Tuning a minibinder against a DUF493 protein

The target was a DUF493 domain-containing protein from an Anaerolineaceae bacterium, and the starting design was a 93-residue minibinder.

Target sequence: MDEQSQPQLEFPLLFPLRIIGEEAEDFEEFVLEIVRRHVPDLLSENVVSRLSREQRYRSISVEFIAQNRAQVDNLCQELSQHKRIKMLL

Starting design: NIAEKIAEKFFKDKKEREELLELLEEIAEEKIEFIEKKLKEPGMKERIEKLLRKFGFKNIKEFKKAFKSFSKREKAEFLIGLAELGLIKYENQ

Predicted complex (target, then binder):
Amino acid sequence: MDEQSQPQLEFPLLFPLRIIGEEAEDFEEFVLEIVRRHVPDLLSENVVSRLSREQRYRSISVEFIAQNRAQVDNLCQELSQHKRIKMLL
Amino acid sequence: NIAEKIAEKFFKDKKEREELLELLEEIAEEKIEFIEKKLKEPGMKERIEKLLRKFGFKNIKEFKKAFKSFSKREKAEFLIGLAELGLIKYENQ
Repeated sequence: MDEQSQPQLEFPLLFPLRIIGEEAEDFEEFVLEIVRRHVPDLLSENVVSRLSREQRYRSISVEFIAQNRAQVDNLCQELSQHKRIKMLL
Repeated sequence: NIAEKIAEKFFKDKKEREELLELLEEIAEEKIEFIEKKLKEPGMKERIEKLLRKFGFKNIKEFKKAFKSFSKREKAEFLIGLAELGLIKYENQ
């Protein structure tokens, strides 16, 4: 019953996350420092970084094996504390 | 109206809005491929079909065809729909 009111994900699972903010020289390192605190075994091949067409925004895509919902929620909560990060997807 | 809520959340500066919308459009197109893949996994089909019916489509084939003509705002609305179903995470400053 309550499963349909809140989706149930079975962990561990491969979790994709995209982090978007205004481009700055240190933006990528700023983001990845936060991500690695929550995902210490993050592999560089599982990070894709790109600029928007007019280079105003940088999009950083990470994929990792999430162990539980708390890991995902804690990562997103920390990222959301920073005004430099405009959107998480 | 969901489209109005999306506009209020994402797009207050017209110029900043357009470039951000272009980036979101590219992401939404990637998520179409993601949900096609997820339709093959046990347990995901029902959730994804509920999302497609929310947009008024019976199946992924018809949704994909129509998706190409979605506005940038409608594509952003799709991303929010995925988040509401727990298929992706969505948060916005």

The binder laid its second helix across the target's strands. Along that helix, Glu19 hydrogen-bonded to the target loop running from Ser52 to Arg56, while Leu23 and Ile27 rested on target Ile20 and Leu89. Binder Glu22, Glu26 and Glu30 formed salt bridges with target Arg53, Arg50 and Arg18. The binder's tail paired backbone to backbone with target Lys86 and Leu88.

All structures and binding changes here were computed, and none was confirmed by measurement. Each design was made from the best design so far and compared with it.

1. I27V and Y90F together raised predicted affinity. The smaller Val27 still lay against target Arg18 and Leu89, and in the tail Phe90 kept tyrosine's contact with target Leu89 without the hydroxyl. Nearby, binder Leu24 reached that same leucine, Glu26 paired with target Arg18, and Lys31 hydrogen-bonded to the backbone of target Pro16. Trimming may have let the helix settle more snugly. Both substitutions were kept.

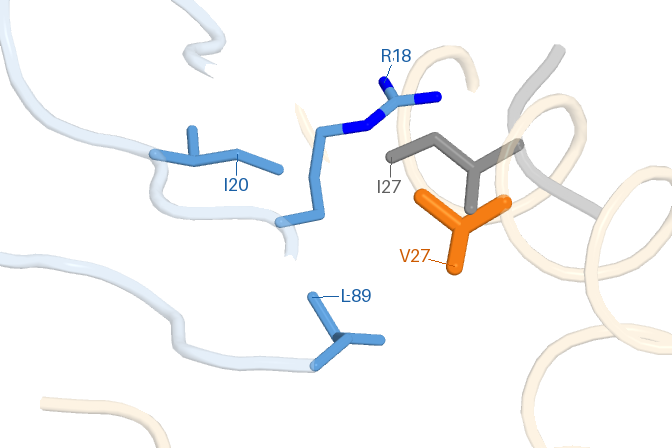
I27V beside target Arg18, Ile20 and Leu89, with the old side chain in gray, the new one in orange and target residues in blue. Here and below, any dashes link polar atoms that lie close in one sampled model; the description keeps to bonds found in a majority of the models.

2. With E16A, E19D and M44F, the modelled interaction got weaker. Asp19 still hydrogen-bonded to the target loop but lacked glutamate's salt bridge to target Arg56, and binder Glu22 traded target Arg53 for Arg50. The shorter acid may have fitted the loop less well. Binder position 16 was marginal before and after, while Phe44 in the third helix stayed against target Pro7. The set was dropped.

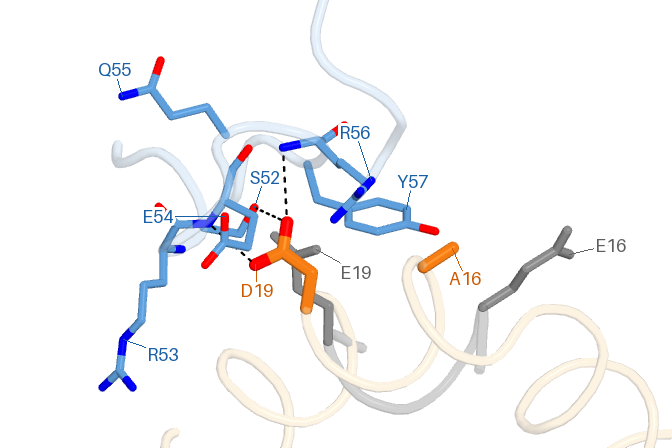
E19D and E16A beside target residues Ser52 through Tyr57.

3. E19K, V27K and F34M, all in the second helix, brought a large predicted loss and were discarded. The variant could not be placed reliably, so only the old contacts offered clues. Binder Glu19 had paired with target Arg56, and Val27 had touched target Arg18, so either lysine could have met repulsion. Phe34 had covered target Leu9, Leu13 and Pro16.

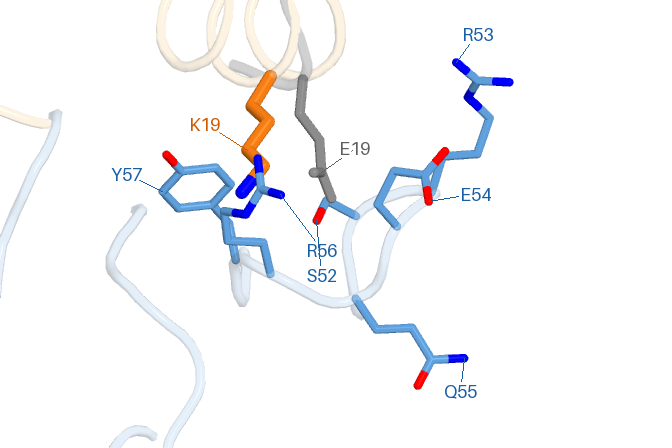
E19K near target Ser52 through Tyr57, with the variant laid onto the earlier design's pose.

4. The design with F10M, L20F, L87V and N92I was less likely to bind, by the model. In the first helix, Met10 gave up phenylalanine's contact with target Met87. In the second, Phe20 kept that methionine but lost target Tyr57. Binder positions 87 and 92 made little contact in either form, so poorer packing around target Met87 and Tyr57 was a plausible cause. The best design so far stood.

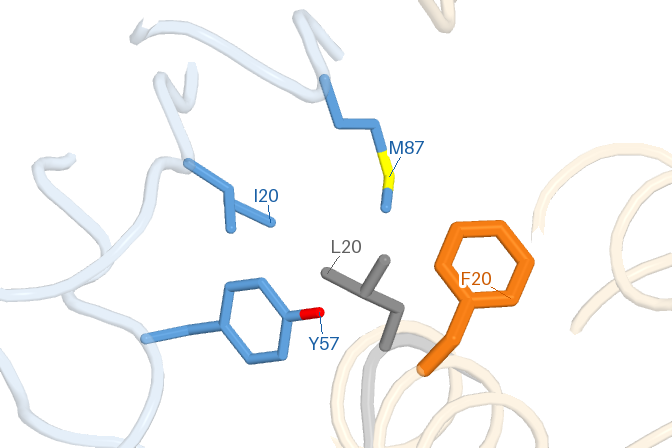
L20F among target Ile20, Tyr57 and Met87.

5. Predicted affinity was lower after K31V and G43W. Binder Lys31 had hydrogen-bonded to the backbone of target Pro16 and Leu89, which a valine side chain cannot do. Trp43, in the third helix, found target Leu9 where glycine had made no lasting contact. The binder also sat differently, making the cause hard to assign. Neither substitution was kept.

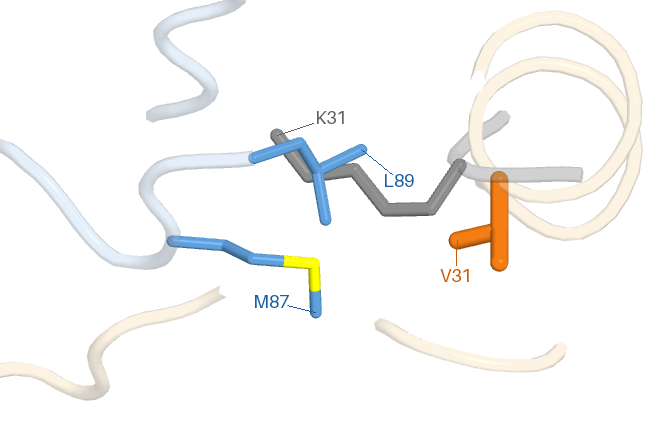
K31V near target Met87 and Leu89, with the old binder laid onto the new pose.

6. K89P and N92I, both in the tail, gave a predicted gain. Lys89 had touched target Val72 and Cys76 and formed a salt bridge with target Asp73. Proline instead nestled among target Phe15, Cys76 and Leu89. Ile92 lay against target Met87, which asparagine had only grazed. Nonpolar packing apparently outweighed the loss of the salt bridge and of binder Glu91's hydrogen bond to target Ser80. Both were carried forward.

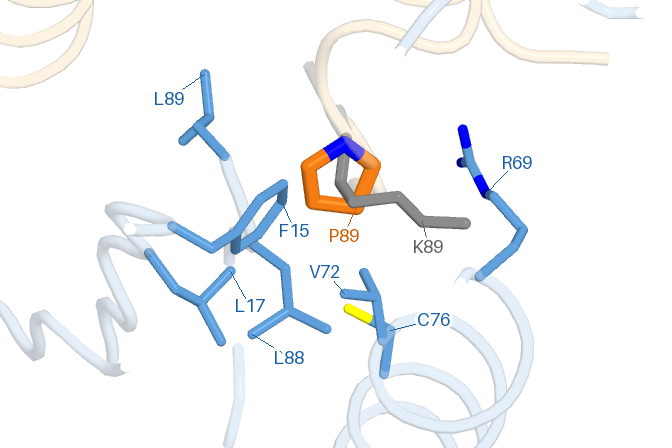
K89P with surrounding target residues, including Phe15, Val72, Cys76 and Leu89.

7. L23S and L79S made the design far less likely to bind, by the model, and were set aside. No dependable placement emerged. Binder Leu23 had sat against target Ile20, Ser52 and Tyr57, and a small polar serine probably left that patch uncovered. Leu79, in the fifth helix, had only brushed target Leu89, although replacing it might have disturbed the binder's own fold.

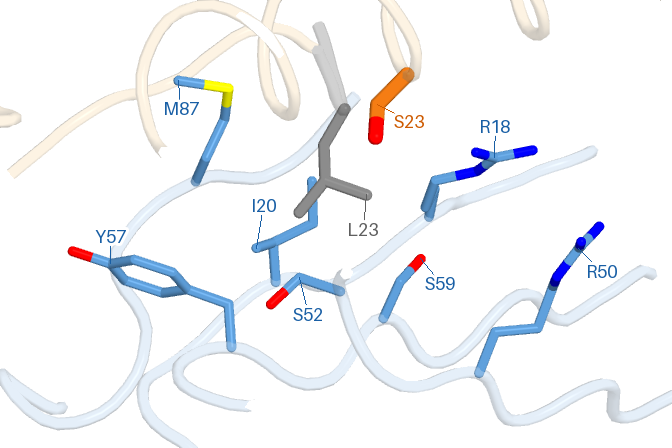
L23S with nearby target residues, including Ile20, Ser52 and Tyr57.

8. Combining E19D, K31I, F34W and L87V lowered predicted affinity sharply, leaving the binding position uncertain. The substitutions shortened the acid that held the target's Ser52 loop and removed the lysine bonded to the backbone of target Leu89. They also enlarged the ring on target Pro16 and shrank the side chain on target Leu9. Any of these could have mattered, and none was retained.

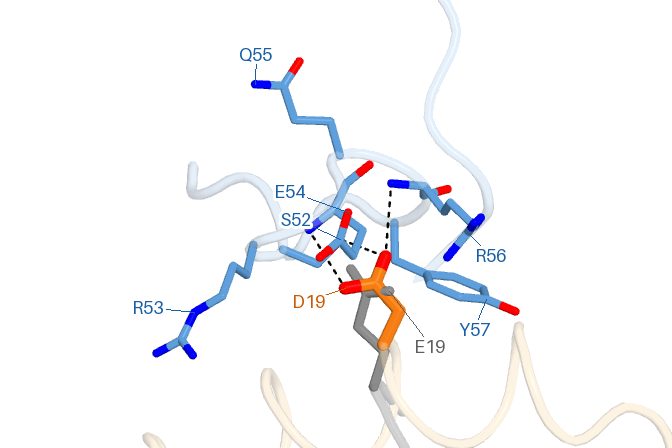
E19D and the target stretch from Ser52 to Tyr57.

9. The modelled interaction got stronger with E41Y, L87Y, E91H and Q93N, all in binder loops. Glu41 had sat close to target Glu10, and tyrosine replaced that likely repulsion with packing. Tyr87 kept the contact with target Leu9 and added a hydrogen bond to the backbone of target Pro7. His91 engaged the backbone of target Ser80, which position 93 released, and the tail's backbone pairing survived. All four were carried forward, their separate contributions unknown.

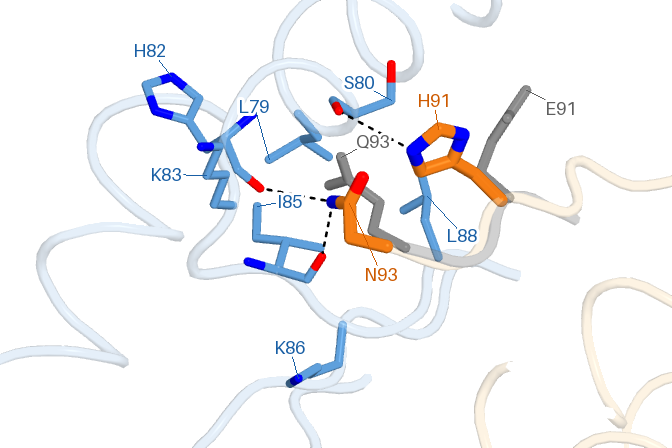
Q93N and E91H near target Ser80, His82, Ile85, Lys86 and Leu88.

10. L23I with L51V produced a large predicted loss, which the contacts did not readily explain. Ile23 kept leucine's partners, target Ile20 and Ser52, and added target Tyr57. Position 51, in the third helix, stayed off the interface, though binder Met44 lost target Leu9. Both new side chains branch close to the backbone, which can suit helices poorly, but that was only a possible cause. The pair was rejected.

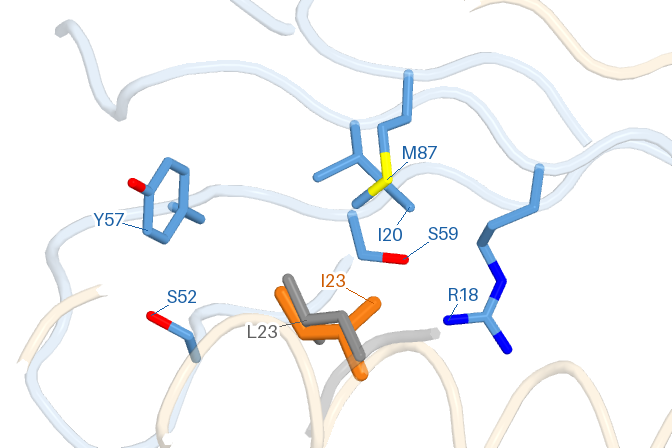
L23I facing target residues that include Ile20, Ser52 and Tyr57.

11. After K15H and E19R, the modelled interaction got much weaker. Arg19 formed a salt bridge with target Glu54, but it sat near the like charge of target Arg56 and lost glutamate's hydrogen bonds to target Ser52 and the loop backbone. That loop seemed to prefer a hydrogen-bond acceptor, whereas arginine's side chain is a donor. Binder His15 lost only a glancing contact with target Arg56. Neither was kept.

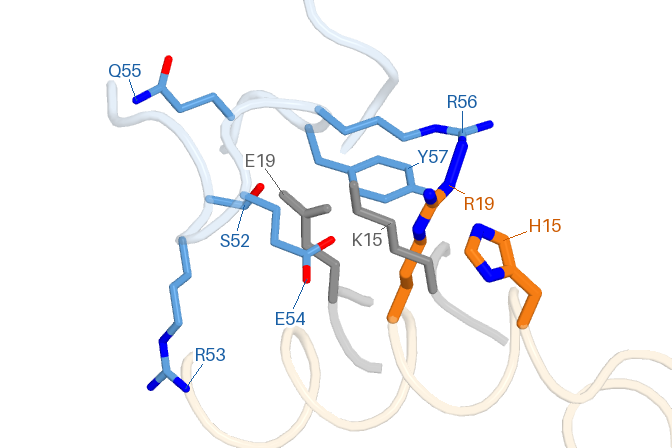
E19R and K15H alongside target Ser52 through Tyr57.

12. L20I, K37R and K38L, all in the second helix, made the design more likely to bind, by the model. Ile20 kept leucine's contacts with target Tyr57 and Met87, while the two lysines had scarcely engaged the target. Arg37 now formed a salt bridge with target Glu63 and hydrogen-bonded to the backbone of target Leu14, and Leu38 covered target Leu9 and Leu13. Extending the helix's contact surface plausibly helped, despite some contacts lost elsewhere. This became the best design so far.

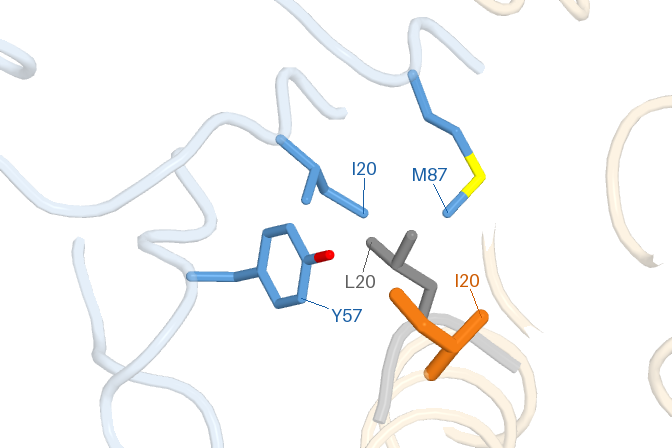
L20I next to target Ile20, Tyr57 and Met87.

13. Predicted affinity was far lower with E22W, L23H, E26I and V27L. Replacing the glutamates removed their salt bridges to target Arg53, Arg18 and Arg50, although binder Glu30 picked up the last of these. His23 lost leucine's contact with target Ile20, and Leu27 lost valine's with target Leu89. The middle of the helix thus appeared to suffer in both charge pairing and nonpolar fit. All four were dropped.

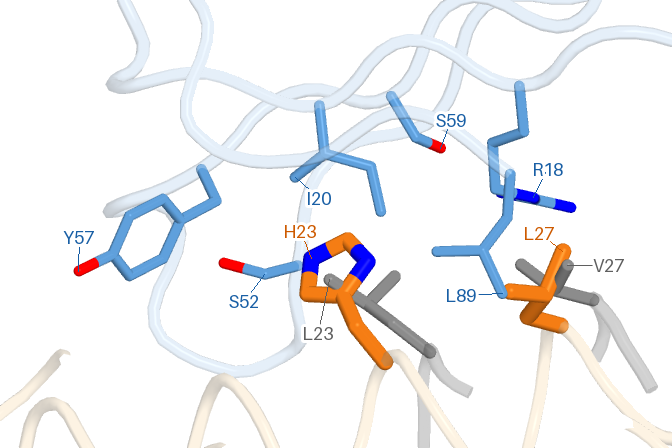
L23H and V27L with target Arg18, Ile20, Ser52, Tyr57, Ser59 and Leu89.

14. E18Q, L24Q and E30K led to a steep predicted loss and went no further. Binder Glu30 had rested on target Pro16 and paired with target Arg18. Lysine did neither, as might be expected of a positive charge facing arginine. Gln24 touched target Leu89 where leucine had touched target Met87, putting a polar group on a greasy surface. Binder Glu18 had only skimmed target Arg53.

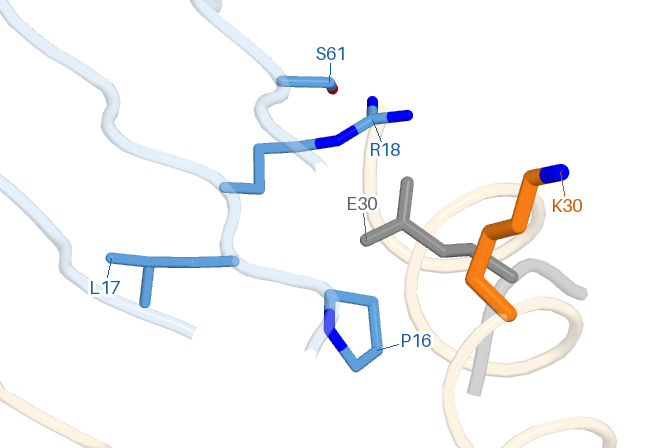
E30K near target Pro16, Leu17, Arg18 and Ser61.

15. The design carrying E22L and P89A was much less likely to bind, by the model. Leu22 still leaned on target Arg53 but could not form glutamate's salt bridge. In the tail, Ala89 only grazed target Phe15, Cys76 and Leu89, where proline had fitted closely. The missing charge, the smaller side chain or a more flexible tail could each have contributed. The best design so far was unchanged.

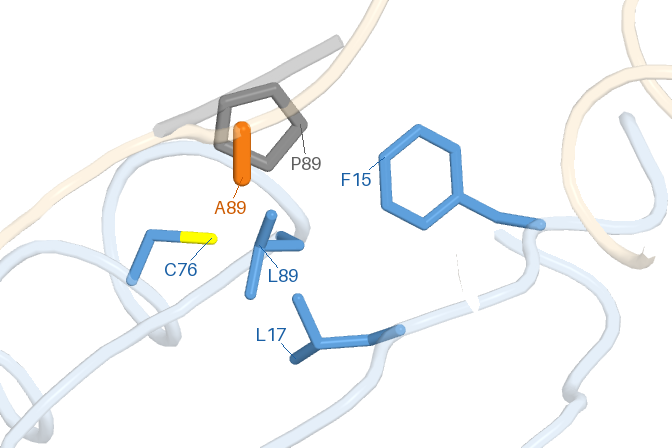
P89A among target Phe15, Leu17, Cys76 and Leu89.

16. D13Q and R47Y left the modelled interaction far weaker. Asp13, in the loop before the binder's second helix, had formed a salt bridge with target Arg56. Neutral glutamine made no lasting contact, and binder Glu16 lost its bridge to the same arginine. Tyr47 settled on target Pro7, which Arg47 had merely brushed, but this apparently did not offset the lost charge pairing. Both were discarded.

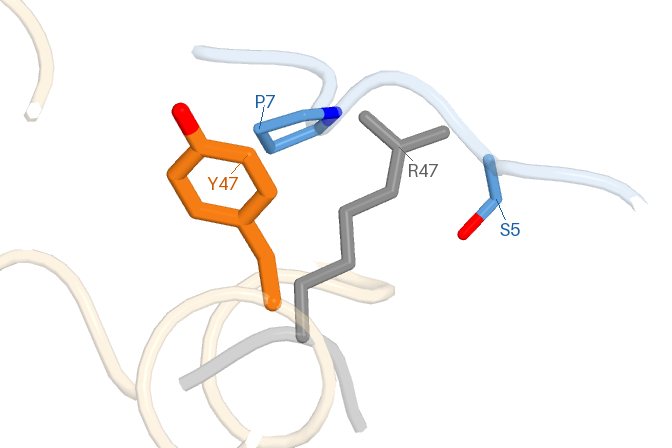
R47Y near target Ser5 and Pro7, with the old binder laid onto the new pose.

Design 12 was the best overall, with a confidently modelled interface and much higher predicted affinity than the start. It carried L20I, I27V, K37R, K38L, E41Y, L87Y, K89P, Y90F, E91H, N92I and Q93N.

Final design: NIAEKIAEKFFKDKKEREEILELLEEVAEEKIEFIERLLKYPGMKERIEKLLRKFGFKNIKEFKKAFKSFSKREKAEFLIGLAELGYIPFHIN

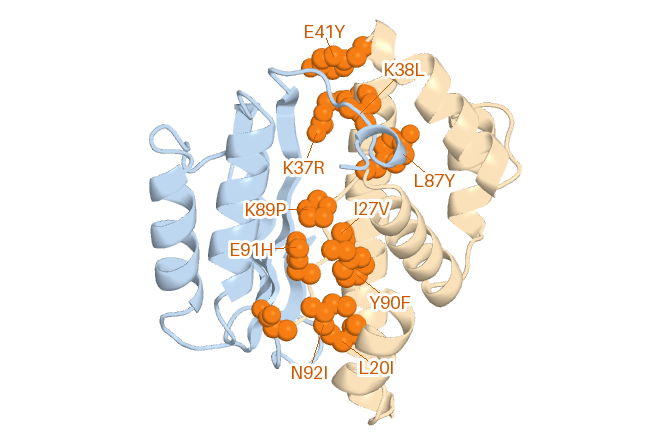
The final complex, with the target in pale blue, the binder in pale orange and side chains that differ from the start as orange spheres.

Because substitutions always came in groups, the preference at any one position is an inference. The predictions favored an acidic binder face opposite the target's arginines: Asp13 and Glu16 for target Arg56, and Glu22, Glu26 and Glu30 for target Arg53, Arg50 and Arg18. Binder Glu19 held the target's Ser52 loop, and every design that shortened it or reversed its charge was a predicted loss. Positive side chains fitted farther along the helix, where Lys31 reached the target backbone and Arg37 met target Glu63.

The predictions also favored closely sized nonpolar side chains: binder Phe10 and Ile20 on target Tyr57 and Met87, Leu23 on target Ile20, Val27 on target Leu89, and Phe34 and Leu38 around target Leu13. In the tail, they favored Pro89 and Phe90 against target Leu89, with binder residues 91 and 93 pairing with the target backbone. By the model, the things to avoid were neutralizing or reversing the acids that face arginines, replacing binder Leu23 even with isoleucine, and adding bulk at binder positions 20 and 27.